Scientist: A phenylalanine sits on one of the target's helices, in a site that also holds isoleucines and a leucine. The target is a DDE-type integrase/transposase/recombinase from 16SrIII, possibly one domain of it, and the binder is a 68-residue minibinder.

Target: KKPPLTDLNLLQNNFYASGPYEKLCTDITTLIYGPQYGKKLYLSAIMDLYNREIIAYTIADKQDLSLVMHSFEQLKPLQKPCLFHSDQGSQYTAKRFKTILKQKGYQQSFSDVGIPSQNACIESFWANLKGEKLYLSNLENTNTKQMMKMVHEYIIFYNQKRMIQTLNYAAPQLLSKPLNNQQSQQI

Starting binder: NELREEMKQIAKDLENFDGSEEELRKFAVEKLEKFQEKLYKDDDLSSEEKRVMMEYLIEKAKKKIEEM

How do they meet?

Colleague: The binder's second and third helices lie across the target's Phe157, Ile164 and Leu167. All structures and effects of mutations here are inferred by computer prediction, not measured. Each step is compared with the incumbent, the best design so far.

Scientist: What happens with Glu21 to Gln and Ala61 to Asp?

Colleague: A large predicted loss, with no reliable pose. Glu21 on the second helix only grazes target Ala170, and Ala61 on the third grazes target Leu167. A charge beside that leucine may be costly, though the mutations can't be separated.

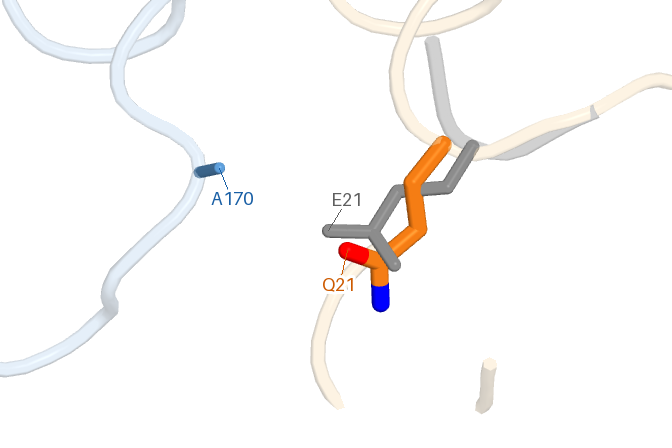
Glu21 to Gln near target Ala170, overlaid on the incumbent's pose, with the old side chain gray, the new one orange and target residues blue. Dashes in these pictures mark polar contacts in a single prediction; the discussion ignores those that don't recur across predictions.

Scientist: And Glu33 to Asp with Ile65 to Val?

Colleague: The modelled interaction gets much weaker. Glu33, on the second helix, barely reaches the target, whereas Asp33 forms a salt bridge with its Lys161 and a hydrogen bond with Gln165. But on the third helix, the shorter Val65 loses the isoleucine's packing against target Leu167. That nonpolar contact may outweigh the polar additions.

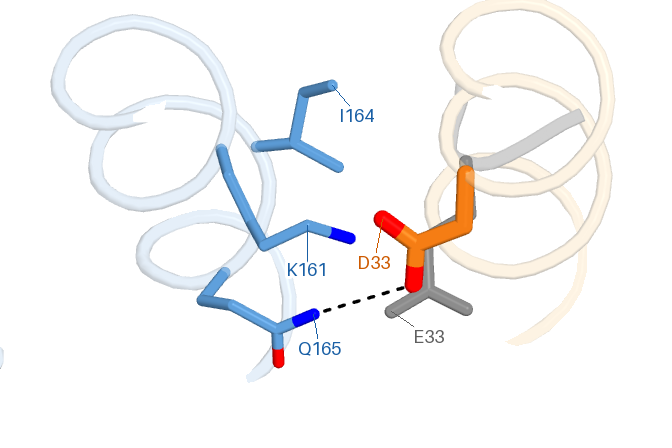
Glu33 to Asp, with target Lys161, Ile164 and Gln165.

Scientist: What about Arg51 to Ile and Met54 to Ala, both on the third helix?

Colleague: That ranks far lower, and no dependable pose emerges. In the incumbent, Arg51 rests on target Ile156 and makes a backbone hydrogen bond to Gln160, while Met54 covers target Gln160 and Ile164. Shortening both plausibly strips away too much contact.

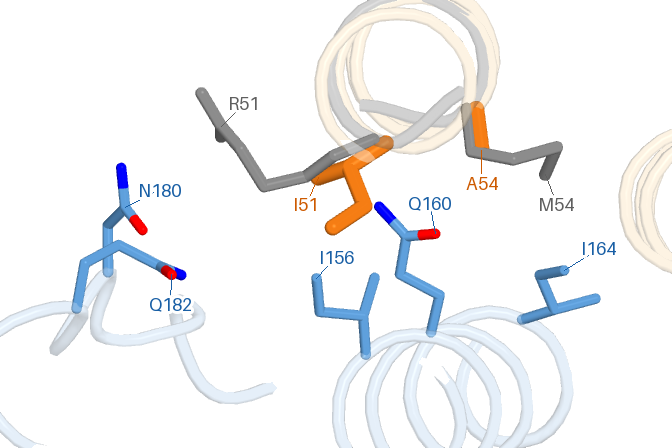
Arg51 to Ile and Met54 to Ala, overlaid on the incumbent's pose near target Ile156, Gln160 and Ile164.

Scientist: Suppose Tyr40 goes to Trp and Met54 to Ser.

Colleague: Predicted affinity holds about level, so the starting design stays the incumbent. Tyr40, on the second helix, lies against target Glu153 and Phe157. The larger tryptophan keeps both, reaches Ile156 and hydrogen bonds to Gln160. Ser54 still touches target Gln160 but loses Ile164, so one mutation may offset the other.

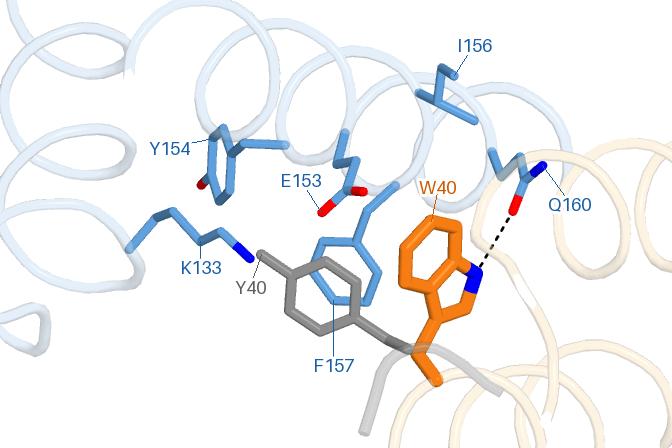
Tyr40 to Trp, with target Glu153, Ile156, Phe157 and Gln160.

Scientist: How does Arg25 to Lys fare with Glu33 to Asp?

Colleague: It is predicted to bind far more weakly. From the second helix, Arg25 hydrogen bonds to the target backbone at Leu167 and Tyr169. Lys25 merely rests against target Asn168, and Asp33 makes only glancing contacts this time. Lysine keeps the charge but lacks the broad guanidinium group that can span several backbone oxygens, which may contribute.

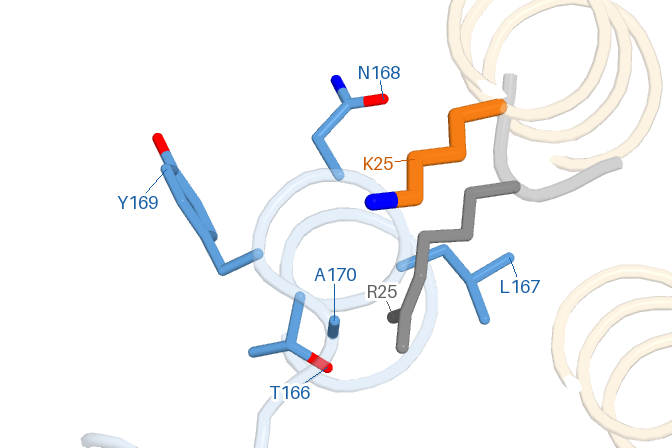
Arg25 to Lys, with target Leu167, Asn168, Tyr169 and Ala170.

Scientist: What comes of Gln36 to Leu and Glu55 to Tyr?

Colleague: A predicted gain, and this becomes the incumbent. Gln36, on the second helix, hydrogen bonds to the backbone of target Phe157 and packs against that residue, Lys161 and Ile164. Leucine gives up the bond, keeps the packing and adds Gln160. A nonpolar side chain probably suits a spot between an aromatic ring and an isoleucine. Binder Ile58 also picks up target Leu174. On the third helix, Glu55 only brushed target Gln160 and Tyr55 has no lasting contact, though an indirect contribution remains possible.

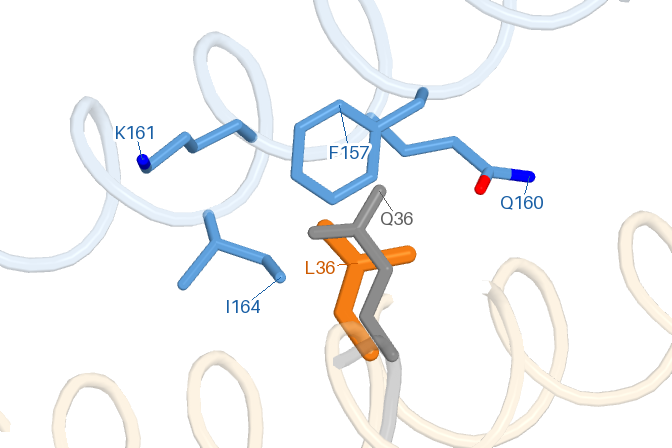
Gln36 to Leu, with target Phe157, Gln160, Lys161 and Ile164.

Scientist: From there, what do Glu33 to Val and Tyr40 to Ile do?

Colleague: Predicted affinity falls sharply, and the pose becomes uncertain. In this incumbent, Glu33 lies on target Ile164 and hydrogen bonds to Gln165, while Tyr40 meets target Phe157. Valine can't make that bond, and isoleucine offers no ring. Either could matter.

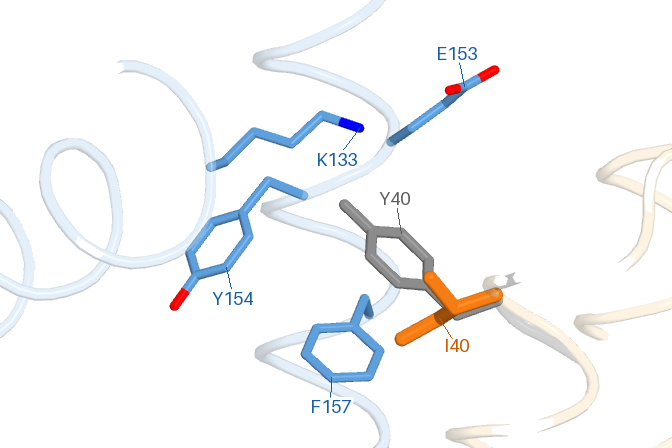
Tyr40 to Ile, overlaid on the incumbent's pose near target Glu153 and Phe157.

Scientist: And Arg25 to Tyr with Leu36 to Ile?

Colleague: The pair ranks much lower, without a trustworthy pose. Tyrosine is unlikely to reproduce the arginine's hydrogen bonds, now to the target backbone at Leu167 and Ala170. Isoleucine branches closer to the backbone than leucine and may fit less well between target Phe157 and Ile164.

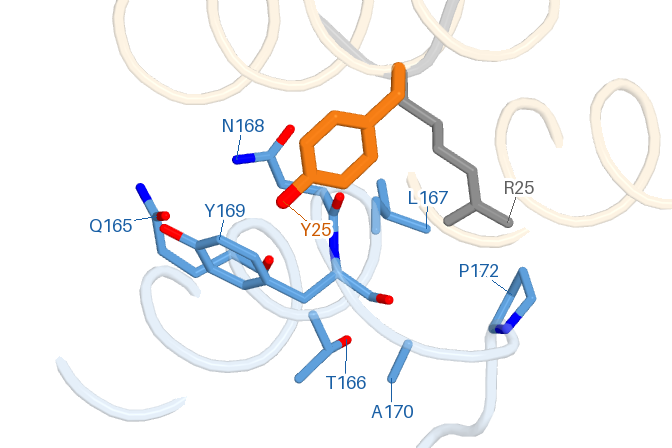
Arg25 to Tyr, overlaid on the incumbent's pose near target Leu167 through Ala170.

Scientist: What about Lys50 to Glu and Arg51 to Gln?

Colleague: This design is predicted to bind more tightly and takes over as the incumbent. Arg51 had shifted onto target Pro178, whereas Gln51 settles against Ile156. Position 50, beside it on the third helix, only skims the target with either side chain. Binder Ser47 also gains target Ile156, and Tyr40 regains Glu153. This end of the interface seems to seat better, though neither mutation can claim the credit yet.

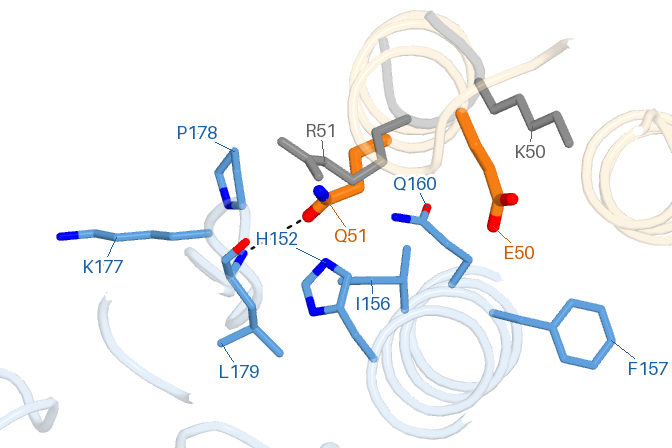
Arg51 to Gln and Lys50 to Glu, with target Ile156, Phe157, Gln160 and Pro178.

Scientist: What if Glu50 goes back to Lys, with Lys64 to Arg?

Colleague: The ranking hardly moves, and the incumbent keeps Glu50. Lys50 makes a backbone hydrogen bond to target Gln160, while binder Tyr40 loses one to target Lys133 and Ser47 leaves Ile156. Position 64, on the third helix, has no stable contact either way. This suggests Gln51 matters more to the preceding gain than Glu50 does.

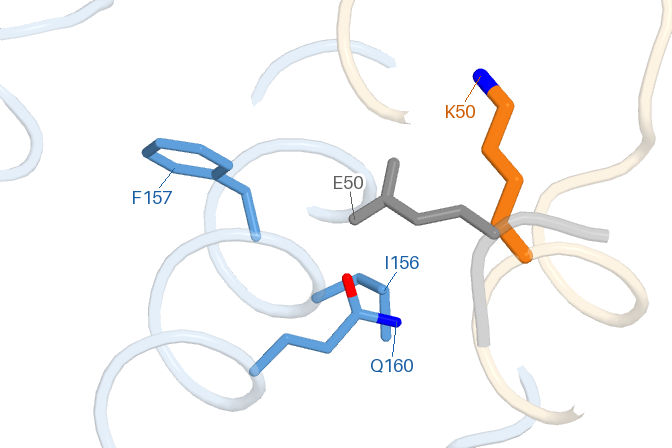
Glu50 to Lys, with target Ile156, Phe157 and Gln160.

Scientist: How about Met54 to Val and Lys62 to Glu?

Colleague: The modelled interaction weakens greatly, leaving no convincing pose. Met54 covers target Gln160 and Ile164, and Lys62, further along the third helix, leans on target Leu174. Valine is shorter and less suited to helices, while glutamate brings less hydrocarbon to that leucine.

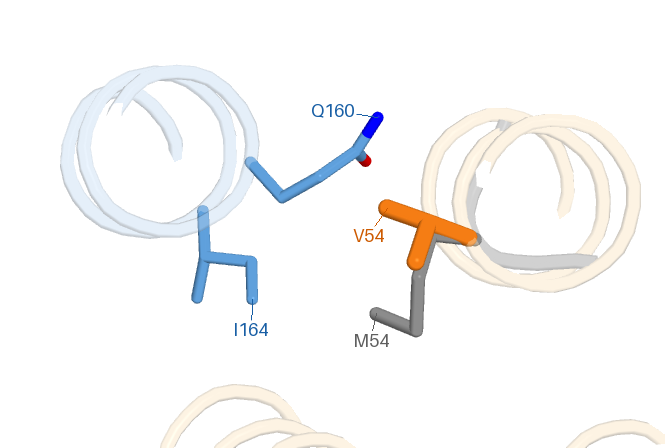
Met54 to Val, overlaid on the incumbent's pose near target Gln160 and Ile164.

Scientist: And Met54 to Val with Gln51 to Lys?

Colleague: A large predicted loss, again with no settled pose. Lysine restores a positive charge where Gln51 meets target Ile156. Valine at 54 is common to this step and the previous one, so it is suspect. Size alone may not explain it, since serine was tolerated there alongside Trp40.

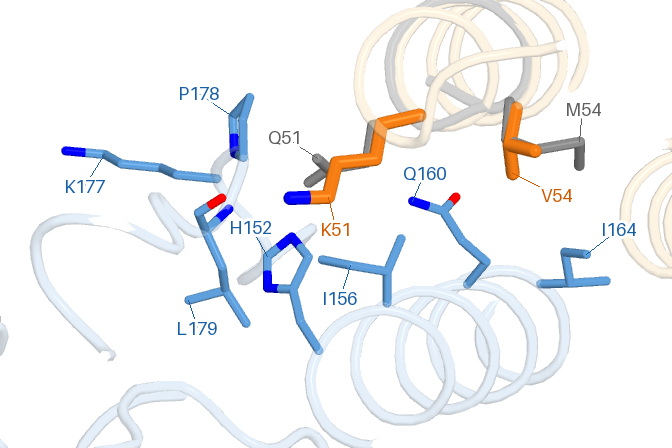
Gln51 to Lys and Met54 to Val, overlaid on the incumbent's pose near target Ile156, Gln160 and Ile164.

Scientist: What follows from Glu33 to Met and Lys62 to Glu?

Colleague: It ranks far lower, and the binder adopts a different pose. Binder residue 33 leaves target Ile164 and Gln165 for target Tyr37, Tyr135 and Leu139. Binder Glu62 leaves target Leu174, forming a salt bridge with target Lys130 and a hydrogen bond with Tyr135. These new contacts apparently don't make up for the original ones.

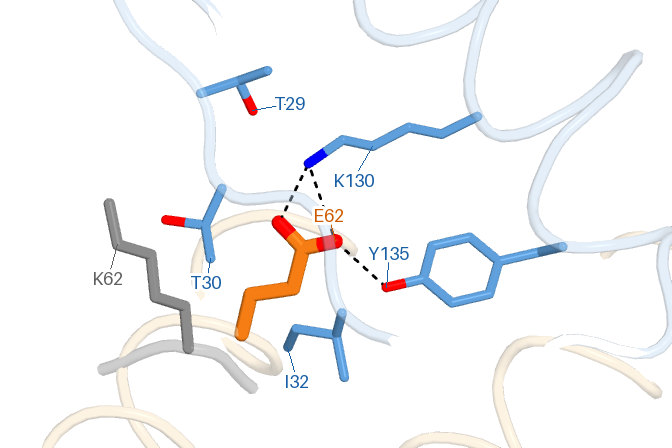
Lys62 to Glu, with the old binder overlaid on the new pose near target Ile32, Lys130 and Tyr135.

Scientist: And Val29 to Thr with Lys62 to Glu?

Colleague: Predicted affinity falls. Val29, on the second helix, sits against target Ile164 and Leu167, but Thr29 contacts Asn168 instead. Swapping a methyl for a hydroxyl probably suits that greasy patch poorly. Glu62 also loses target Leu174 and only grazes Leu167, so the cause may be shared.

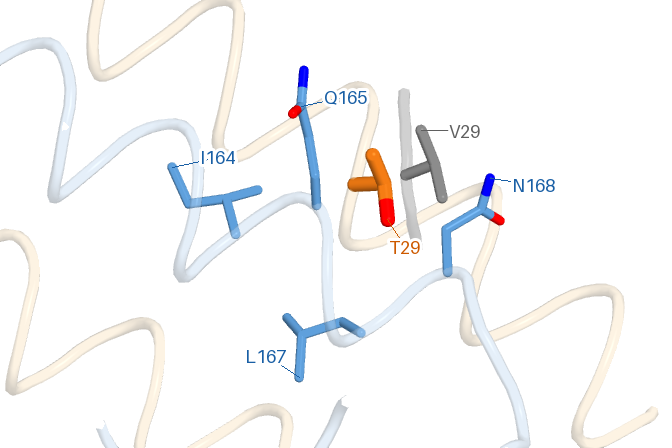
Val29 to Thr, with target Ile164, Leu167 and Asn168.

Scientist: What do Leu32 to Val and Leu36 to Met do?

Colleague: The modelled interaction gets much weaker. Both second-helix positions keep their target partners: Ile164 for Val32, and Phe157, Gln160, Lys161 and Ile164 for Met36. Binder Glu37 slips off target Phe157 and Ser47 off Ile156, but the contacts don't explain a drop this large.

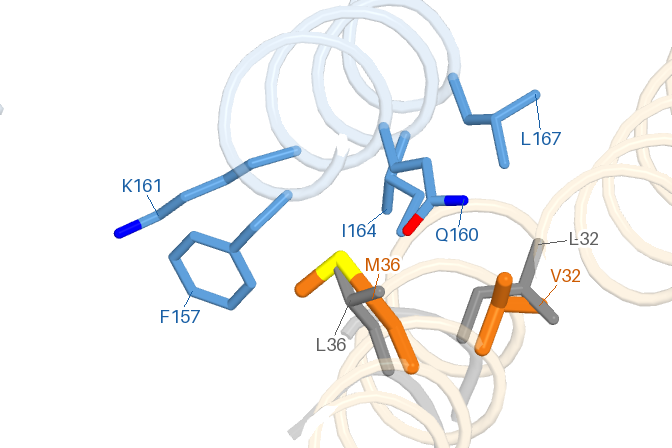
Leu36 to Met and Leu32 to Val, with target Phe157, Gln160, Lys161 and Ile164.

Scientist: Which design ranks highest overall?

Colleague: The one carrying Gln36 to Leu, Glu55 to Tyr, Lys50 to Glu and Arg51 to Gln. It ranks higher than the start and has a confidently predicted interface.

Final binder: NELREEMKQIAKDLENFDGSEEELRKFAVEKLEKFLEKLYKDDDLSSEEEQVMMYYLIEKAKKKIEEM

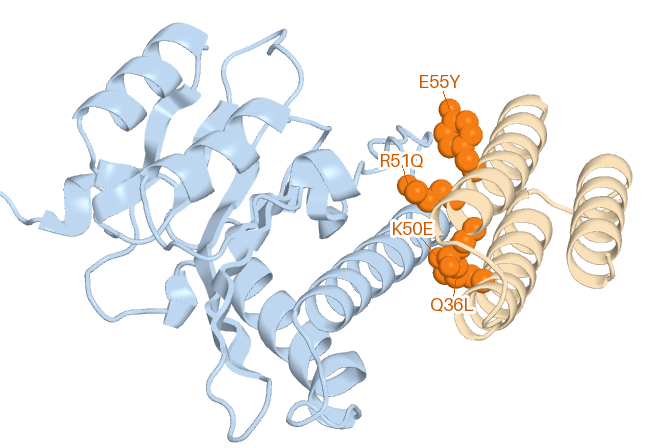
The whole final complex, with the target pale blue, the binder pale orange and side chains that differ from the start as orange spheres.

Scientist: So what does this target want from a binder?

Colleague: The predictions favor nonpolar cover over the target's Phe157, Ile164 and Leu167, supplied by binder Val29, Leu32, Leu36, Met54, Ile58, Ala61 and Ile65, with an aromatic ring at 40. Around that core, they favor Arg25 bonding to the target backbone, Glu33 reaching target Gln165, a neutral Gln51 against target Ile156 and Lys62 on target Leu174. Positions 50 and 64 appear more forgiving.

They disfavor acids at 61 or 62, a hydroxyl at 29, shorter side chains at 32 or 65, and valine at 54. Even similar replacements for Arg25, Glu33 or Leu36 appear in lower-ranked designs. Because every mutation came with a partner, these preferences for single positions remain inferences.